The binding site on 50S ribosomal protein L29 from Acidobacteriota poses a problem of mixed chemistry. A loop offers hydrophobic side chains and backbone groups, while the helices on either side are rich in arginine, glutamine and asparagine. A binder has to cover the greasy parts without leaving polar groups stranded away from water.

The target sequence: MSREGKAMCPFLGGSAVAMASQIAEGYTLLSAVQLKRLSDSEMDQLQFELEKLLRDLRGQVLPADDVAGNQLKNRKISRVTNALQQLQVARQQRARGRL

The starting design, a 94-residue helical minibinder: SDEDEDEFFKFMNQQNEEMFQKVEENKEKYEKLAKEKSDEEVKKIMKKAFLELVKENGKSEKMKRLLKEYKDDMEEIADMYAQQQLKEIKLDLQ

Here is the predicted structure of the unmutated complex.
């Protein structure tokens, strides 16, 4: 069965890893509408990949005088933490029957 | 349909990417804007710019229809874009 044999992949980019990467790069905003397409298991996968990226970003050590590099790192951390917050909100809404 | 919804979100993600690129290419302009205006004023300006880009790039008859059908989703995405873009501009100013 080719990749065309699946009815639909819920992750933008074809996988949770790809979607998390697109979020960190600023190409994708994680909206409530996109989150409603994910199962609980798929939300778990995305959360795992976002948390992994966050740990990697926070562990990245750059020279203090690399202003552009540190700014990019800070922007990526902001994007990933915002996505994790949106994911948490969506999971809470689903638990209350609102999604 | 599921295909229409996918096409709408793919289009919106493309606009999001293009707007972040435009702001990065004009970084000094937007940093100056953020220093001169309140956070709320900057978000309003960024949201308006995003929606203008959406309208300019979404001129096909199919996309015009989708933008009407998914208008509330479009507005939510525009608000999210504006909030994140302001946050990143302010992070760069630190």
């Amino acid at each position: 069965m080719s990749r065309e044999g699946k009815a639909m992949c819920p992750f933008l980019g074809g996988s949770a890893v790809a979607m998390a990467s697109q979020i960190a790069e600023g190409y994708t905003l994680l909206s409530a509408v996109q989150l409603k397409r994910l199962s609980d298991s798929e939300m778990d996968q995305l959360q795992f990949e976002l948390e992994k990226l966050l740990r990697d970003l926070r562990g990245q050590v750059l020279p203090a005088d690399d202003v552009a590099g540190n700014q990019l790192k800070n922007r990526k951390i902001s994007r990933v933490t915002n996505a994790l917050q949106q994911l948490q909100v969506a999971r809470q809404q689903r638990a209350r029957g609102r999604l | 349909s599921d295909e229409d919804e996918d096409e709408f979100f793919k289009f919106m993600n493309q606009q999001n990417e293009e707007m972040f690129q435009k702001v990065e290419e004009n970084k000094e302009k937007y940093e100056k804007l953020a220093k001169e205006k309140s956070d709320e004023e900057v978000k309003k300006i960024m949201k308006k710019a995003f929606l203008e880009l959406v309208k300019e790039n979404g001129k096909s008859e199919k996309m015009k229809r989708l933008l009407k059908e998914y208008k509330d989703d479009m507005e939510e995405i525009a608000d999210m874009y504006a909030q994140q873009q302001l946050k990143e501009i302010k992070l760069d100013l630190q």

Each round mutated the baseline, meaning the best design so far. All structures and changes in binding were computed, and none was measured.

## Round 1: E88D/L91Q

In binder helix 3, E88 lay against target R75 and R79, forming a salt bridge with R79, while L91 grazed target N74, R75 and S78. The pair was predicted to reduce affinity sharply and was dropped. No reliable bound structure emerged. The shorter aspartate may have failed to reach R79, but neither mutation can be singled out.

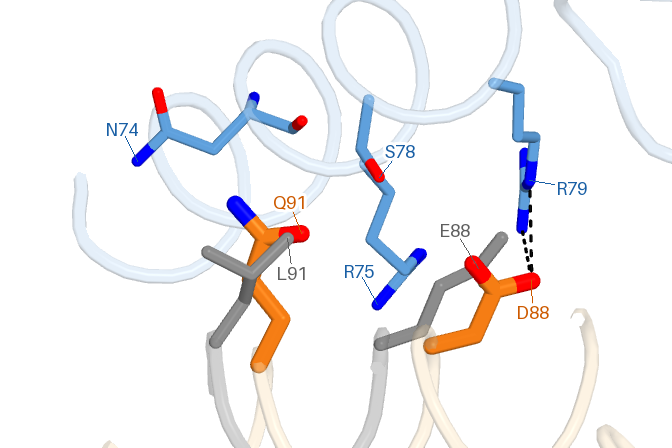
E88D/L91Q, with old side chains in gray, new ones in orange, and target N74, R75, S78 and R79 in blue. In every panel, a dashed line is a polar contact in that particular model; a bond that most other predictions lack is treated as absent in the text.

## Round 2: E17K

E17, in binder helix 1, rested on target Y27. With lysine there, the modelled complex was more stable, and E17K joined the baseline. Lysine touched the same tyrosine, so the contacts alone did not explain the gain.

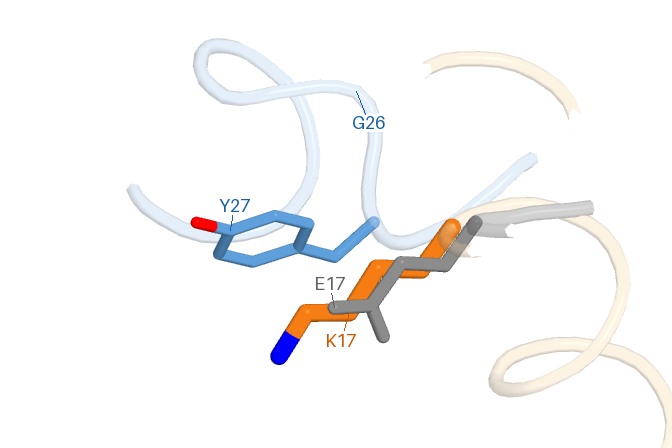
E17K beside target G26 and Y27.

## Round 3: D92E

Near the end of helix 3, D92 formed a salt bridge with target R75 and met target Q71 through packing and a backbone hydrogen bond. D92E was predicted to be unfavorable for binding and was left out. Glutamate kept the salt bridge and packing but lost the hydrogen bond, which may account for the cost.

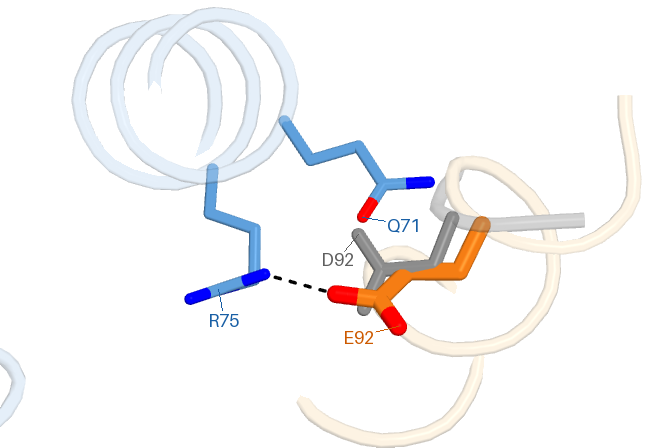
D92E with target Q71 and R75.

## Round 4: M46I/Y81F

M46, in helix 2, had no lasting target contact, and Y81, in helix 3, only brushed target L29. The computed effect was strongly favorable, and both mutations were kept.

Their own contacts were unchanged. Elsewhere, binder F9 reached target R37, and binder N13 gained packing on target L12 and a hydrogen bond to T28, although binder N16 and K27 each lost a contact. Altered packing within the binder may have reseated helix 1, with either mutation or both responsible.

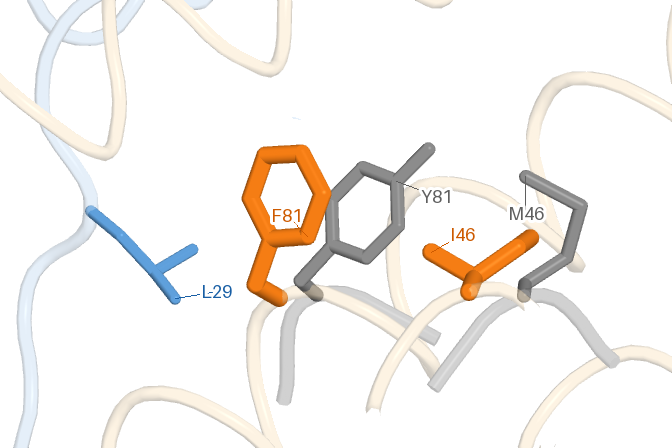
M46I/Y81F, shown with target L29.

## Round 5: E88Y

This time E88, with its salt bridge to target R79 and packing on R75 and R79, changed alone. The prediction was a large loss of affinity, so the baseline stood. Tyrosine retained only the packing on R79, and binder Q84 and D92 lost hydrogen bonds. New contacts elsewhere did not compensate, suggesting that these arginines need a well-placed negative charge.

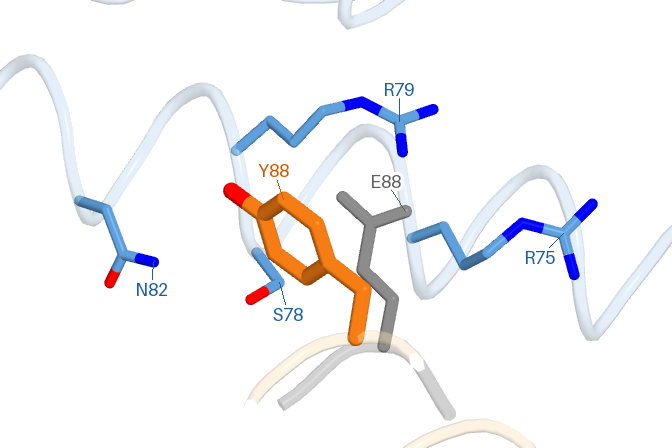
E88Y among target R75, S78, R79 and N82.

## Round 6: E3W

E3, at the start of helix 1, leaned on target M8. With tryptophan, the complex was expected to be about as stable as before, and E3 stayed. The ring touched target K6 as well as M8, but extra contact at this edge apparently counted for little.

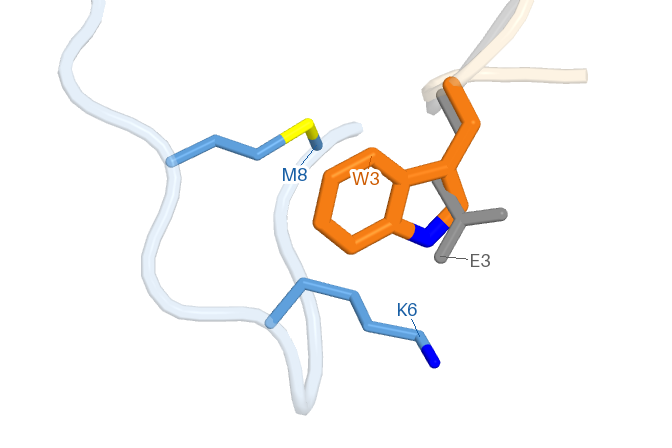
E3W near target K6 and M8.

## Round 7: D6R/I77K

D6, in helix 1, touched target M8 and formed a salt bridge with R37. I77, in helix 3, skimmed target L29 and S31. Together the mutations were roughly neutral for predicted binding, and neither was kept.

Binder R6 merely grazed target C9, while K77 packed against target S31 and hydrogen-bonded to Q34. Binder D2 and E5 took up salt bridges with target R37, perhaps covering for the missing aspartate.

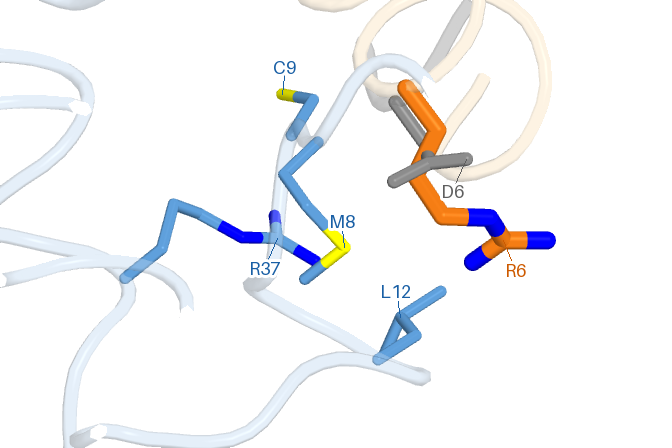
D6R with target M8, C9, L12 and R37.

## Round 8: N16I/L91G

N16, in helix 1, hydrogen-bonded to the target backbone at G26 and Y27, and L91 lightly touched target N74 and S78. The modelled effect was strongly unfavorable, and the pair was discarded.

I16 settled against target T28 and L29, but its side chain could not make hydrogen bonds. G91 had no persistent contact, and glycine tends to loosen helices. Either change could have done the damage.

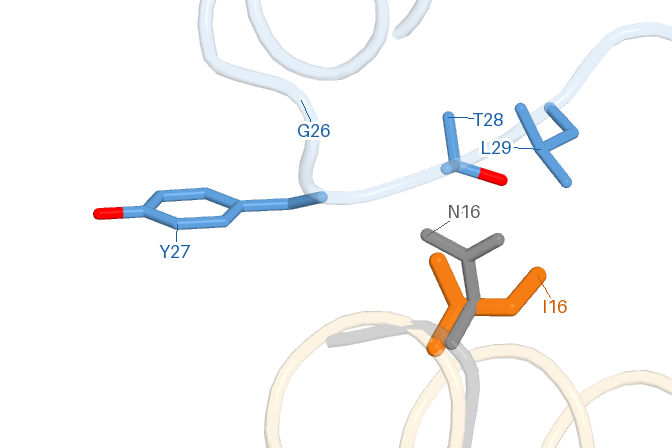
N16I against target G26, Y27, T28 and L29.

## Round 9: F20M/L91V

From helix 1, F20 spanned target G26, Y27 and R79, while L91 sat just within reach of target N74 and S78. Predicted affinity fell steeply, leaving the baseline unchanged. M20 held G26 and Y27 but lost R79, and V91 made no steady contact. Binder E88 and D92 also lost packing on the target's arginines. The aromatic ring may help organize that region, though valine's poor fit to helices could also have mattered.

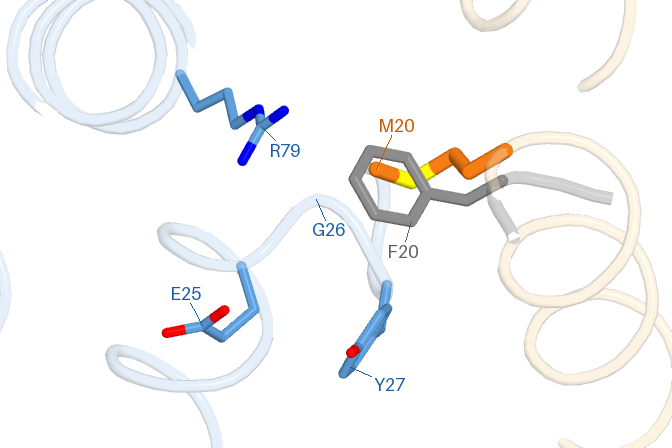
F20M with target E25, G26, Y27 and R79.

## Round 10: F9I

F9, in helix 1, lay against target V33, Q34 and R37. Isoleucine made the modelled complex more stable, and F9I was carried forward. I9 kept V33 and Q34 and traded R37 for target L12. Binder D2 gained packing and a backbone hydrogen bond with R37, and binder E5 reached V33. The smaller side chain plausibly let this end of the helix sit more snugly.

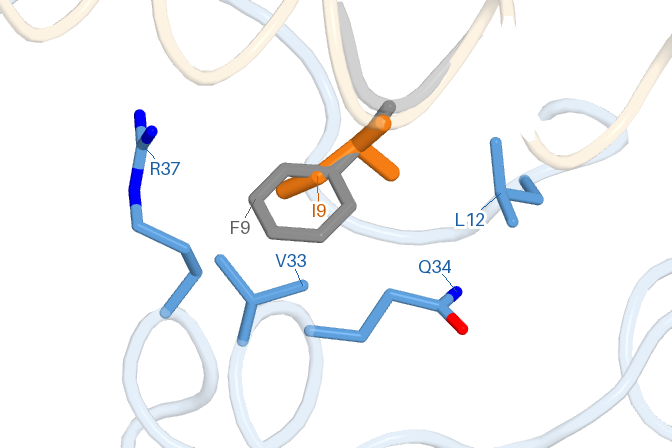
F9I among target L12, V33, Q34 and R37.

## Round 11: N13T/F20D

In helix 1, N13 touched target L12 and T28 and hydrogen-bonded to the latter, while F20 covered target G26, Y27 and R79. The pair was computed to be unfavorable for binding and was set aside. T13 kept only L12, and D20 made glancing contact with target E25, G26 and R79. The lost hydrogen bond and lost aromatic packing were both plausible causes.

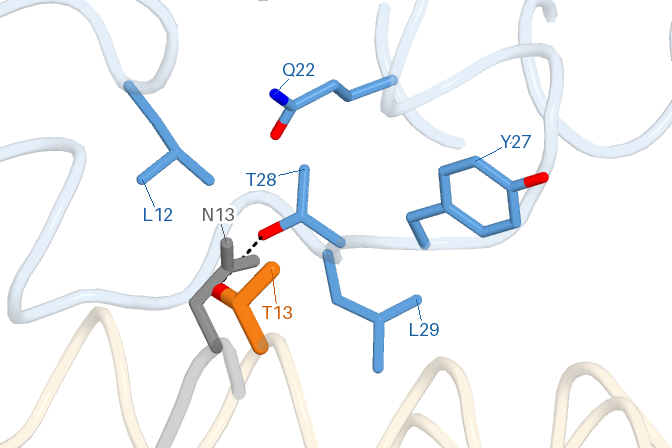
N13T with target L12, Q22, Y27, T28 and L29.

## Round 12: E5A

E5, in helix 1, rested on target V33 and formed salt bridges with K36 and R37. The prediction was essentially affinity-neutral, and E5 remained. Alanine scarcely reached R37, but binder F8 and Y70 picked up V33 and binder I9 picked up R37, which may have offset the lost salt bridges.

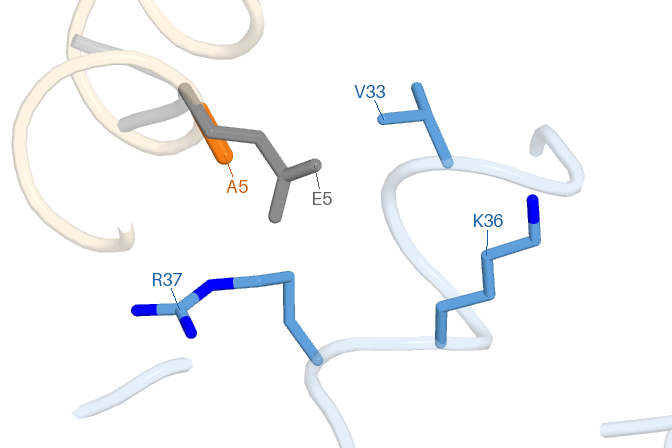
E5A near target V33, K36 and R37.

## Round 13: F8L

F8, in helix 1, only brushed target V33. With leucine, the modelled complex was about as stable, and the baseline held. L8 had no lasting target contact, but there was probably little to lose.

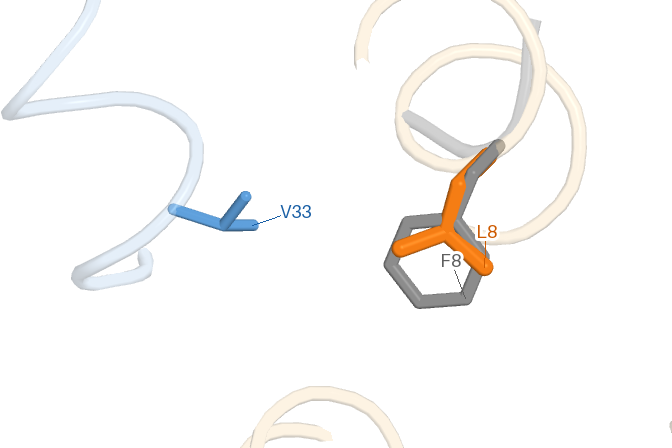
F8L beside target V33.

## Round 14: F81M

In this baseline, F81 of helix 3 packed against target L29. F81M was predicted to be unfavorable for binding and was dropped. Methionine still met L29, yet binder D2 lost its hold on target R37, and binder I9 lost target L12. A rigid ring may support the arrangement of the helices better than a flexible chain.

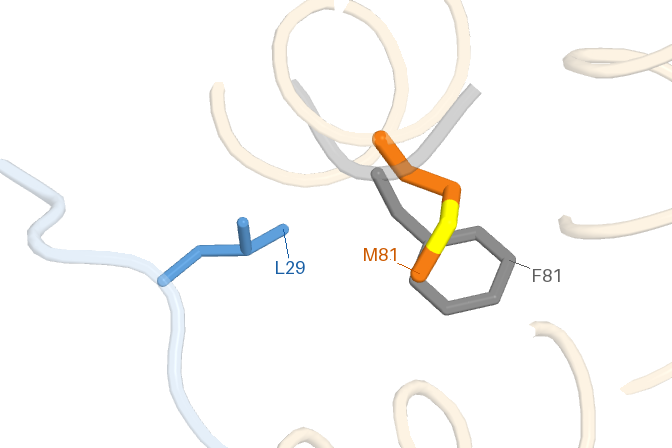
F81M beside target L29.

## Round 15: D92E

D92E returned on a baseline that had since acquired M46I/Y81F and F9I. D92 packed against target Q71 and R75, with a backbone hydrogen bond to the first and a salt bridge to the second. The computed effect was negligible, and aspartate stayed. Glutamate preserved all these contacts, including the hydrogen bond lost in round 3, which may be why it was now tolerated.

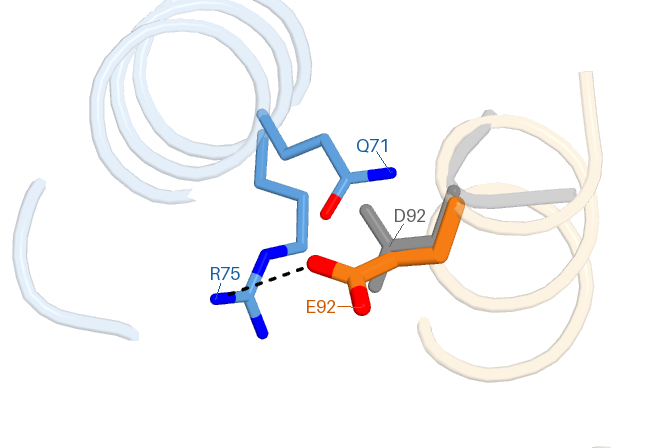
D92E next to target Q71 and R75.

## Round 16: D73T

D73, in helix 3, leaned on target V33. Predicted affinity hardly moved, and the mutation was not kept. Threonine made the same contact, suggesting that it did not depend on charge.

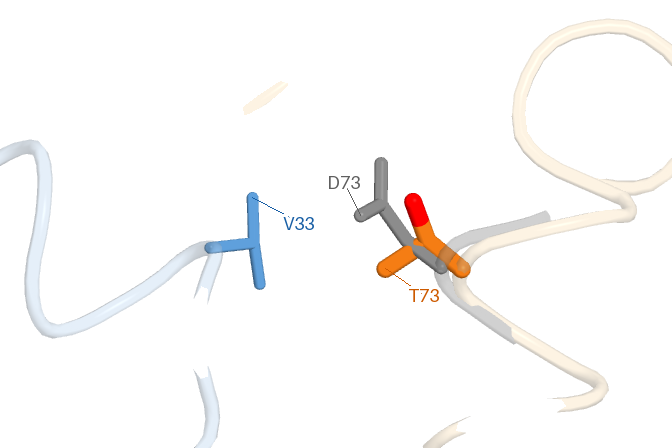
D73T beside target V33.

## Round 17: K27N

K27, in helix 1, placed its positive charge near that of target R75. With asparagine, the complex was expected to be about equally stable, so K27 remained. N27 had no steady target contact, and any repulsion it relieved was probably weak.

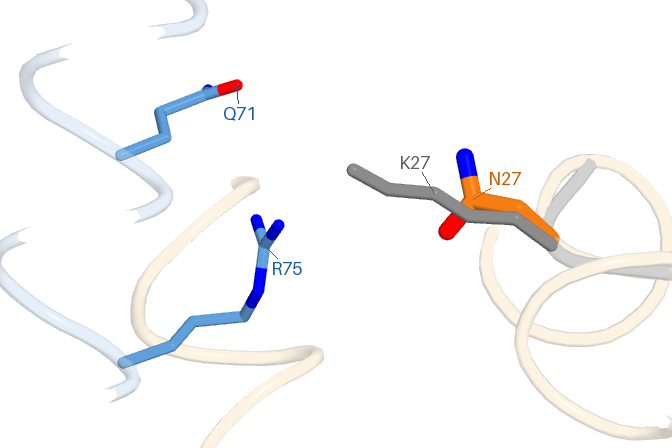
K27N with target Q71 and R75.

## Round 18: F81Y/Q84A

In helix 3, F81 rested on target L29, while Q84 hydrogen-bonded to target S78 and lay against R79. The pair was highly unfavorable for predicted binding and was discarded. Y81 only grazed L29, and A84 kept neither glutamine contact, just skimming target N82. Losing those contacts and restoring the tyrosine hydroxyl could each have contributed.

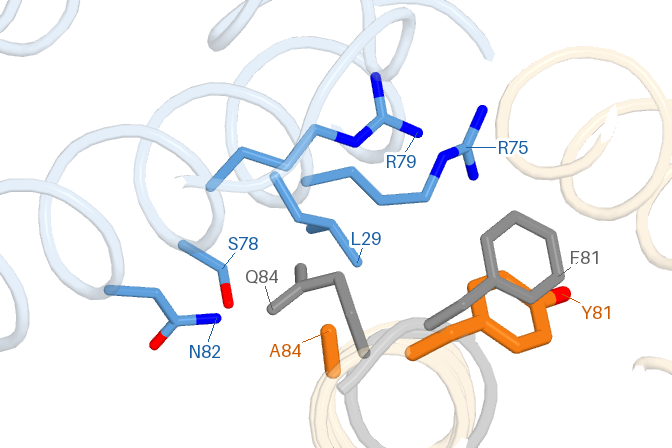
F81Y/Q84A with target L29, R75, S78, R79 and N82.

## What this target wants

The best design carried F9I/E17K/M46I/Y81F and was predicted to bind far better than the start, with a confidently modelled interface.

Its sequence: SDEDEDEFIKFMNQQNKEMFQKVEENKEKYEKLAKEKSDEEVKKIIKKAFLELVKENGKSEKMKRLLKEYKDDMEEIADMFAQQQLKEIKLDLQ

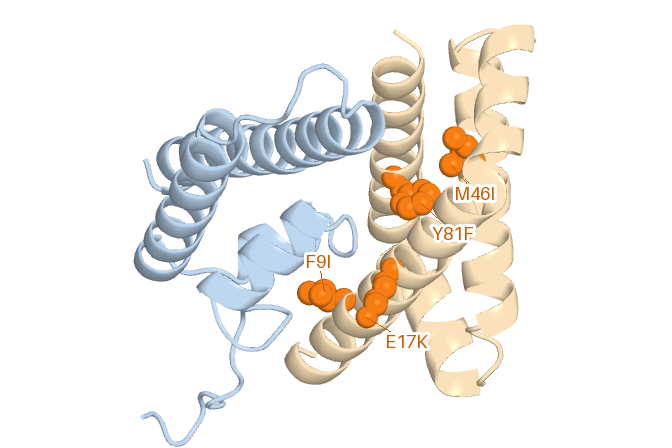
The final complex, with the target in pale blue, the binder in pale orange and side chains that differ from the start as orange spheres.

In binder helix 1, the predictions favored a compact hydrophobe, I9, against target L12, V33 and Q34, and lysine over glutamate at position 17. The best design also met the target's loop with hydrogen-bonding amides at N13 and N16 and an aromatic ring at F20, although these were only tested in paired mutations.

In binder helix 3, they favored glutamate at 88 for target R79 and phenylalanine at 81 beside target L29. Binder Q84 supplied a hydrogen bond to target S78, and an acid at 92 paired with target R75, aspartate being the safer choice.

Binder positions 3, 5, 8, 27 and 73 tolerated the substitutions tried. The predictions argued against removing the charge at 88 and, less directly, against stripping out the amides or the ring at 20. Binder L91 is also best left alone: it was never changed by itself, but every variant that replaced it was predicted to bind far worse.